Q: The target is an SRPBCC family protein from Actinomycetota, and the binder is an 80-residue minibinder.

Target sequence: MIEFTLTRTSTAPIETVFDAMTDHRGIADYVWACRRSTLDREGTPAPNGVGAIRRLVVIGPPFVEEVIEYERPTRYAYKMLSGAPTRNHIGTIQLREADTGTEVSWHLRSTLKIAGVDRLMLPVFKKVIDELLKGGISAAERRA

Starting binder: MLEEILEEYKEVAEKVEDIKPEEKKKIFKLLIKEVKEVVHHVHHHGSDEEVVQLIQFVAIEFLFFLKKKKEKLKHHDDHD

What is the site like?

A: It is largely hydrophobic, formed mostly by loops and a helix, with charged target residues such as R35 and E131 alongside. The binder's third helix supplies most contacts, helped by the first two. All structures and outcomes here are computed predictions rather than measurements, so real binding may differ.

Q: The first round makes two binder substitutions, I5→Q and Q53→A. What happens?

A: The design ranks far worse and is dropped. In helix 3, Q53 lies against target G83, A84 and P85, and alanine loses G83. In helix 1, position 5 only grazes the target either way, but nearby E8 loses its contacts, including a salt bridge to target R35. Either substitution could be responsible.

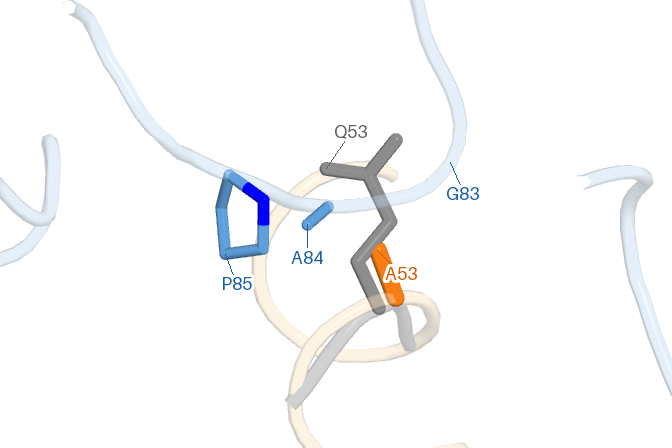
Binder Q53→A beside target G83, A84 and P85, with the old side chain gray, the new one orange and target residues blue. Each close-up shows one of several predicted models, with close polar atoms joined by dashes; a bond that most other predictions lack is treated as absent in the text.

Q: What about E37→N with L63→N?

A: This pair is expected to reduce affinity greatly, so the starting design remains the current lead. In helix 2, N37 barely reaches target L120. In helix 3, N63 keeps target W32 but trades I59 for A33. A polar amide probably suits that greasy patch poorly, though its effect is not isolated.

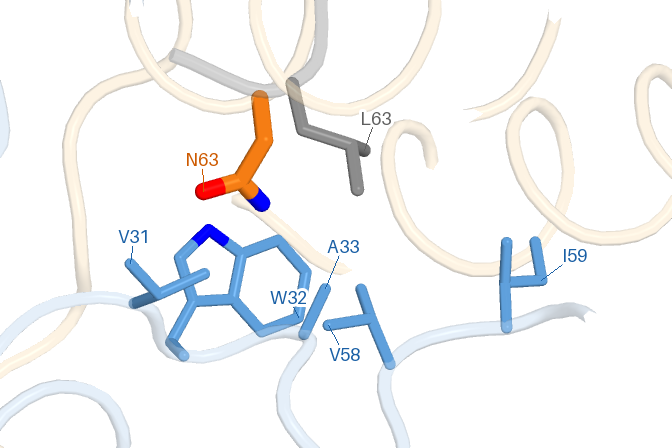
Binder L63→N near target W32, A33 and I59.

Q: And I60→L with L63→M, both in helix 3?

A: Predicted binding is about the same, and neither is kept. L60 loses target I59 and V128, while M63 adds target A33 and V58. Both remain hydrophobic, and the gains may offset the losses.

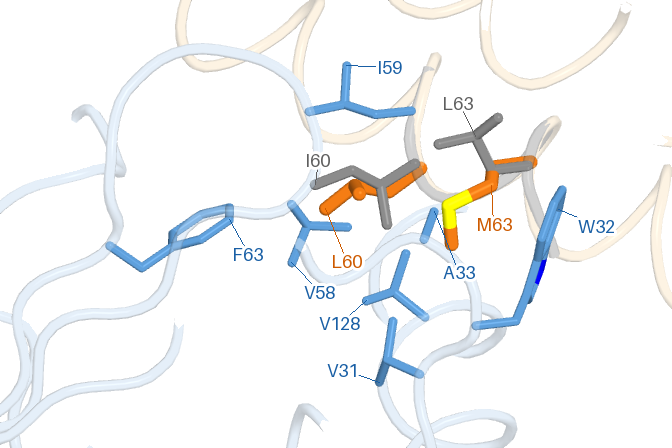
Binder I60→L and L63→M among target W32, V58, I59, F63 and V128.

Q: What does V42→A do in helix 2?

A: It is predicted to improve binding, and this design becomes the current lead. Valine rests against target I114 and V117, which alanine only brushes. Meanwhile, binder H45 reaches target A115, and binder E11 forms a salt bridge with target R35. A smaller side chain may let the binder settle more comfortably against this loop.

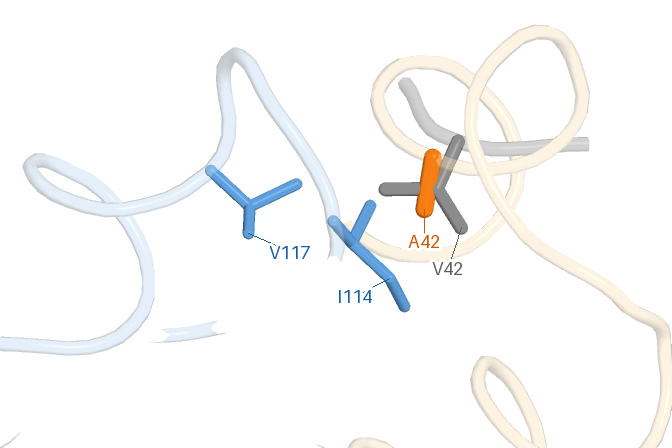
Binder V42→A beside target I114 and V117.

Q: With A42 in place, how do E50→S and F64→I fare?

A: They rank worse and are discarded. Early in helix 3, serine keeps target I114 but loses P85 and K113. Farther along, isoleucine misses target V31 and W32, which the phenyl ring reaches. Both smaller side chains cover less surface, a plausible cause.

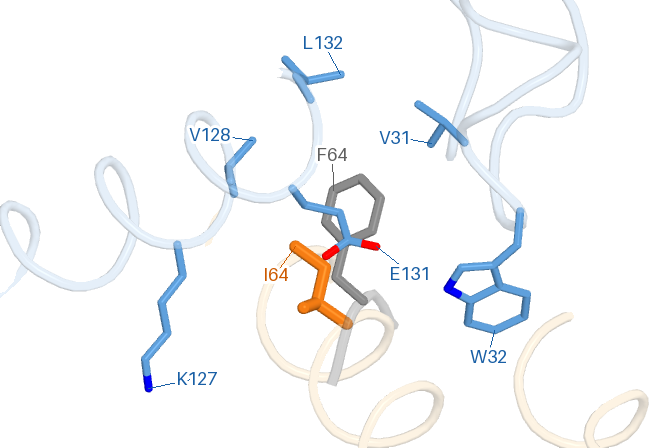
Binder F64→I near target V31, W32, V128 and E131.

Q: What comes of V12→K in helix 1?

A: Expected affinity hardly changes, so valine stays. Lysine leaves target W32 for A33 and I59, hydrogen bonding to the A33 backbone. Binder E8 and E11 both lose their salt bridges to target R35, which may cancel that gain.

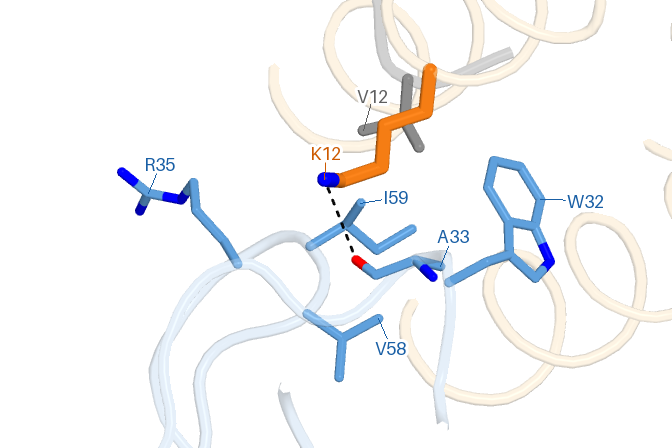
Binder V12→K near target W32, A33, R35 and I59.

Q: The next round pairs H45→K with F57→M. How does it go?

A: The pair is expected to enhance affinity, and both join A42 in the current lead. In helix 3, methionine keeps target F63 and F125 while giving up A84. In the preceding loop, K45 only skims target K113 through G116, where histidine lay against A115, and binder A42 now meets target I114. Flexible methionine may fit between the aromatic rings more easily, but neither substitution can be credited alone.

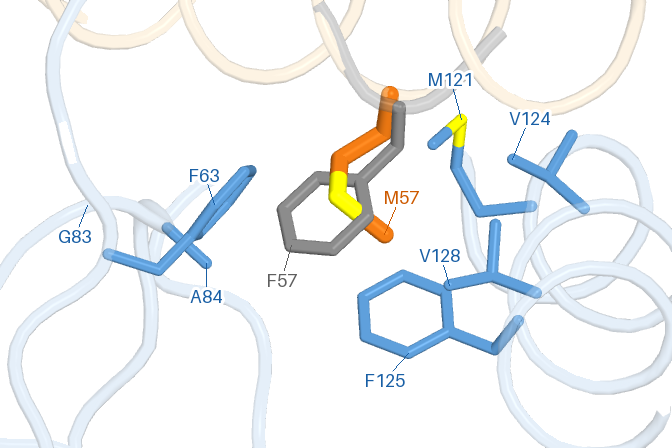
Binder F57→M among target F63, A84, M121 and F125.

Q: What about V12→K on this background, together with E34→H?

A: The ranking is about level, and neither is adopted. Lysine again leaves target W32, this time lying along R35 and I59. In helix 2, E34 only grazes target L120 and histidine makes no lasting contact, so little seems at stake there.

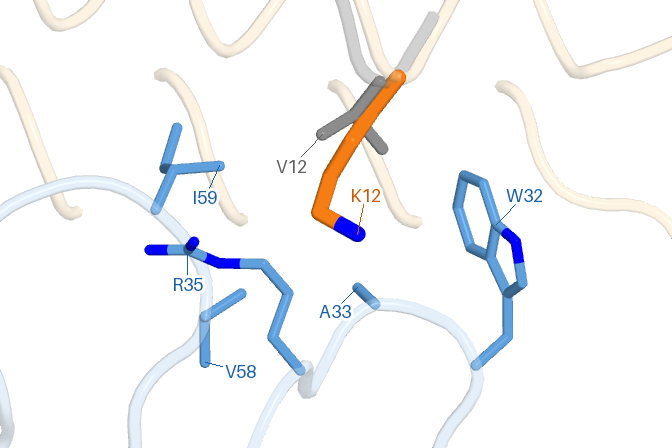
Binder V12→K beside target W32, R35 and I59.

Q: And V52→Y with Q56→A, in helix 3?

A: No real change in binding is predicted, so the current lead stands. Alanine gives up glutamine's hydrogen bonds to the backbone of target I59 and P61. Tyrosine reaches target P61 from a position that had no stable contact. It may compensate, or those bonds may contribute little.

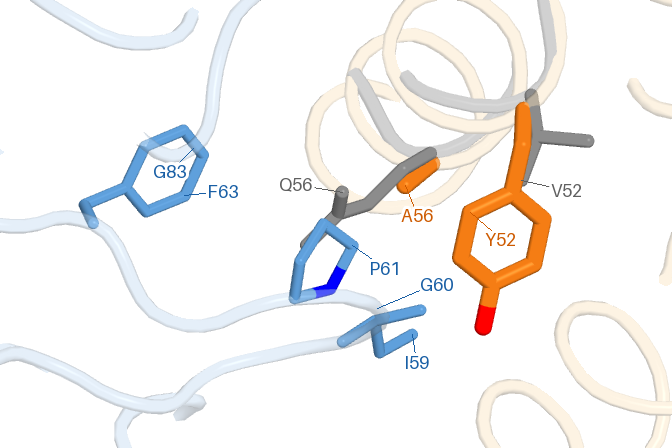
Binder V52→Y and Q56→A near target I59, G60, P61 and F63.

Q: What if Q56→A comes with H41→T instead?

A: This also ranks about the same and is not kept. In helix 2, position 41 shifts from target L120 to V117. A56 touches target I59, as binder I5 and Y9 now do. The hydrogen bonds vanish with no Y52 to compensate, suggesting they are dispensable.

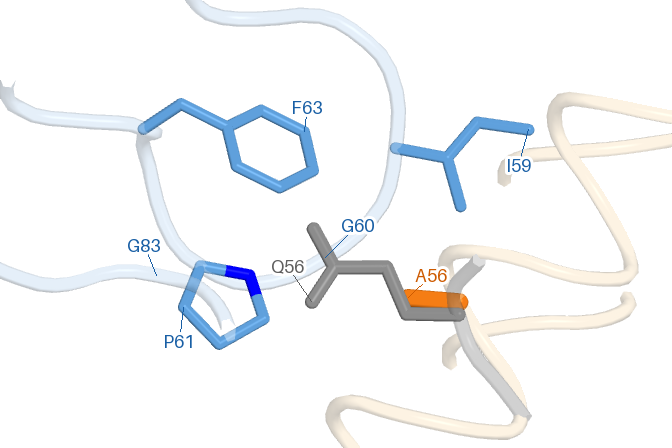
Binder Q56→A beside target I59, P61 and F63.

Q: And H41→T alone?

A: Predicted affinity is essentially unchanged, and histidine stays. Threonine keeps target L120 and adds V117, so a smaller side chain appears adequate. Read with the previous round, this suggests Q56→A is also close to neutral.

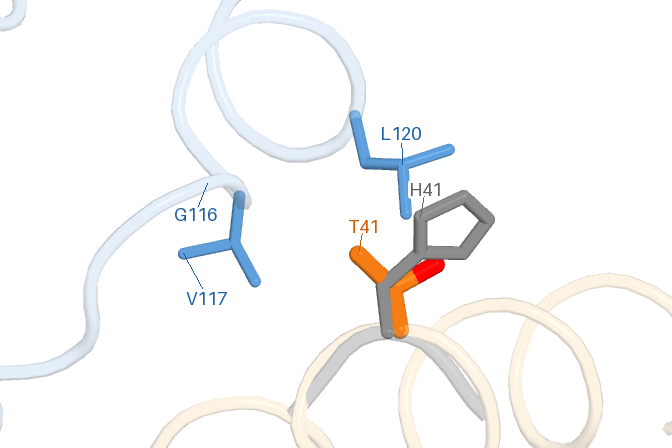
Binder H41→T near target G116, V117 and L120.

Q: How do L54→V and E61→M do in helix 3?

A: They are predicted to impair binding and are set aside. Leucine sits among target P85, L112, I114 and M121, and the shorter valine loses L112 and I114. Methionine keeps glutamate's contacts with target V124 and K127, but removes a negative charge near that lysine. The lost hydrophobic reach is a likely cause, though either could matter.

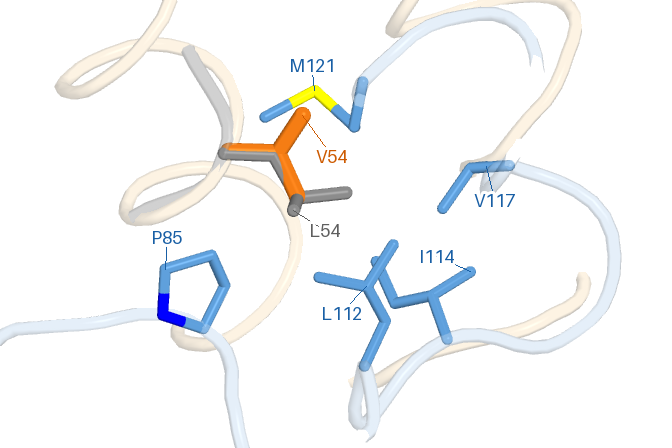
Binder L54→V among target P85, L112, I114 and M121.

Q: What about E8→Q with V52→Y?

A: The design ranks level with the current lead, which stays. Glutamine replaces the salt bridge to target R35 with a hydrogen bond, while keeping the I59 contact and the bond to the G60 backbone. The charge itself therefore seems optional. Tyrosine again reaches target P61 without evident benefit.

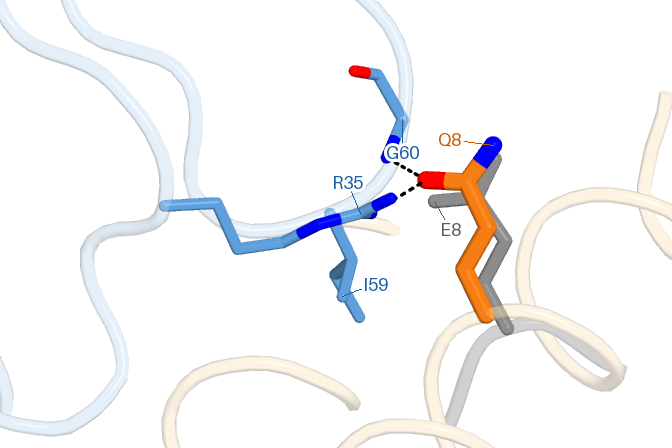
Binder E8→Q beside target R35, I59 and G60.

Q: And I5→F with Y9→F, in helix 1?

A: Together they are expected to reduce affinity, so neither is kept. F5 lies more firmly against target G60 than isoleucine does, and position 9 only brushes target I59 with or without its hydroxyl. These contacts do not explain the decline.

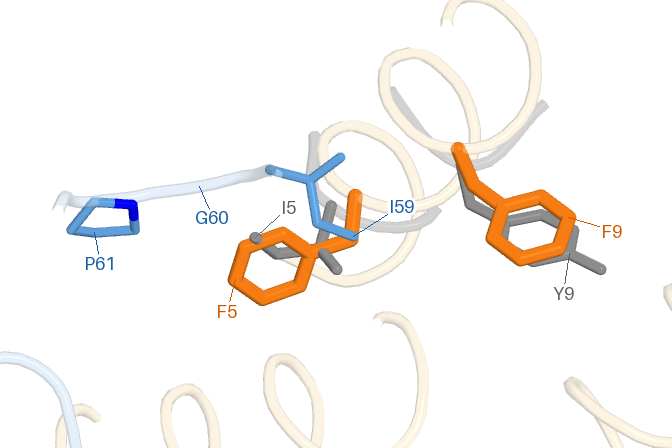
Binder I5→F and Y9→F near target I59, G60 and P61.

Q: What happens with I60→T and F64→Y?

A: That design ranks worse and is dropped. Isoleucine nestles against target V58, I59 and F63, whereas the smaller, more polar threonine makes only glancing contacts. Tyrosine keeps much of phenylalanine's footprint but loses target A33 and K127. Both bring a hydroxyl to a mostly nonpolar surface, which may be costly.

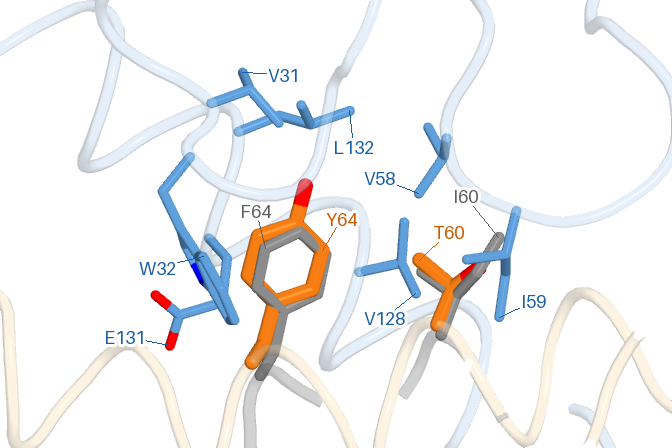
Binder I60→T and F64→Y among target W32, V58, I59, V128 and E131.

Q: How about Y9→K with E37→R?

A: The pair is predicted to impair binding severely, and the current lead holds. K9 loses tyrosine's light touch on target I59, while R37 lies closer along target L120. Elsewhere, binder V12 and V16 leave target W32 as binder K15 meets it, and binder E8 loses its bond to target G60. Helix 1 may be displaced, though the cause is not isolated.

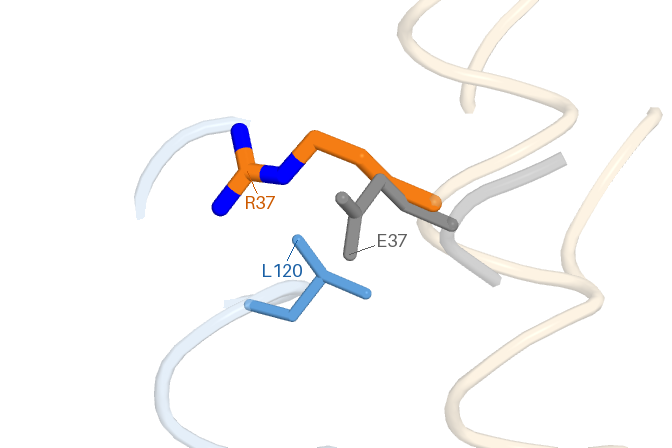
Binder E37→R beside target L120.

Q: And F64→K with K68→L, late in helix 3?

A: It ranks far worse, and both are rejected. Phenylalanine spans target V31, W32, A33, K127, V128 and E131, whereas lysine retains only E131. K68 merely grazes target K127, and leucine makes no lasting contact. Losing the ring that bridges the target's loop and helix is the likelier cause.

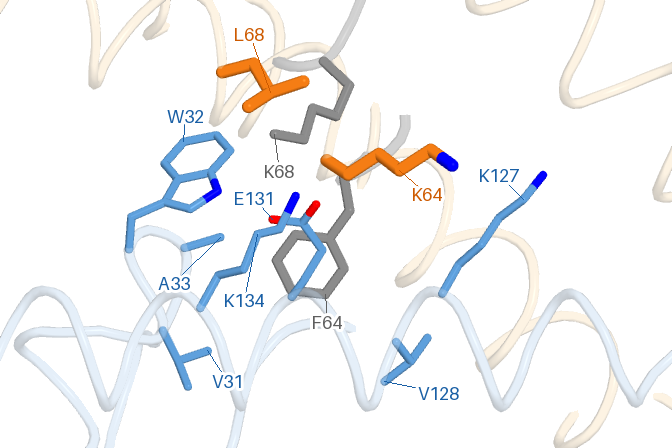
Binder F64→K and K68→L near target V31, W32, K127, V128 and E131.

Q: What do E8→F and V58→A do in the binder?

A: They are expected to reduce affinity and are not carried forward. Phenylalanine touches target G60 but cannot reproduce glutamate's polar bonds, and binder E11 takes over those partners. Binder V12 and V16 lose target W32, suggesting that helix 1 slides. In helix 3, alanine barely reaches target M121, which valine rests against, so both substitutions may contribute.

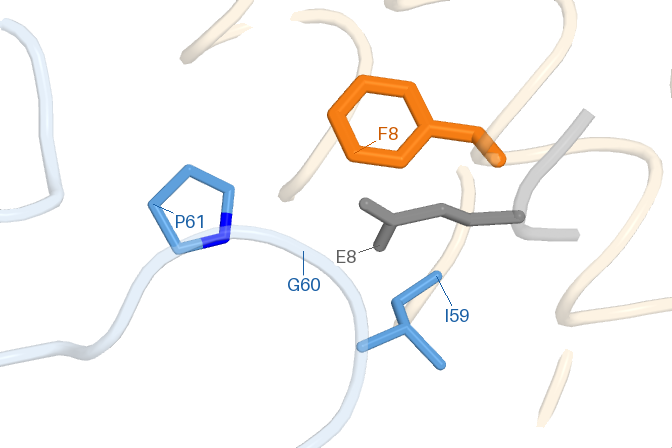
Binder E8→F near target I59, G60 and P61, with the old binder laid onto the new pose.

Q: Which design is best overall?

A: The one carrying V42→A, H45→K and F57→M. It ranks better than the start, and its interface is predicted with confidence.

Final binder: MLEEILEEYKEVAEKVEDIKPEEKKKIFKLLIKEVKEVVHHAHHKGSDEEVVQLIQMVAIEFLFFLKKKKEKLKHHDDHD

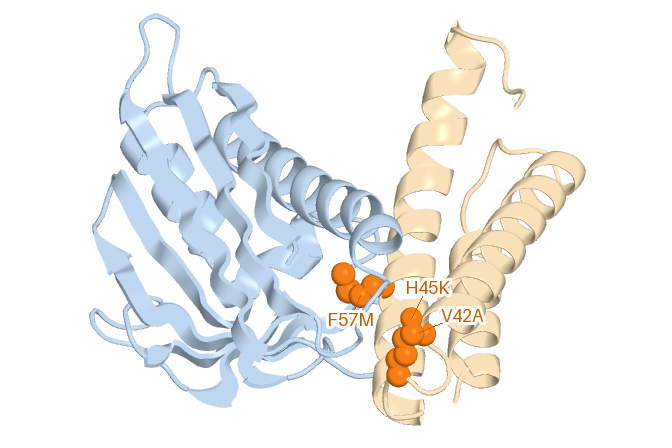
The whole final complex, with the target pale blue, the binder pale orange and the side chains that differ from the start as orange spheres.

Q: So what does this target want from a binder?

A: The predictions favor a hydrophobic face on helix 3: L54 reaching target L112 and I114, M57 against target F63 and F125, nonpolar side chains at 60 and 63 by target V58 and I59, and F64 spanning target W32 and V128. They also favor a small alanine at binder position 42, the only gain traced to a single substitution, while K45 and M57 are supported as a pair.

In helix 1, position 8 appears best served by glutamate or glutamine, which can bond to target R35 and the G60 backbone. Binder positions 12, 41, 52 and 56 seem tolerant of the changes tried, and extra contacts there need not improve predicted binding.

The predictions disfavor shortening the hydrophobic side chains of helix 3 too far or making them polar, and every round that alters binder I5, Y9 or E37 ranks worse despite their modest contacts. Those warnings come from paired substitutions, so each position's share remains uncertain.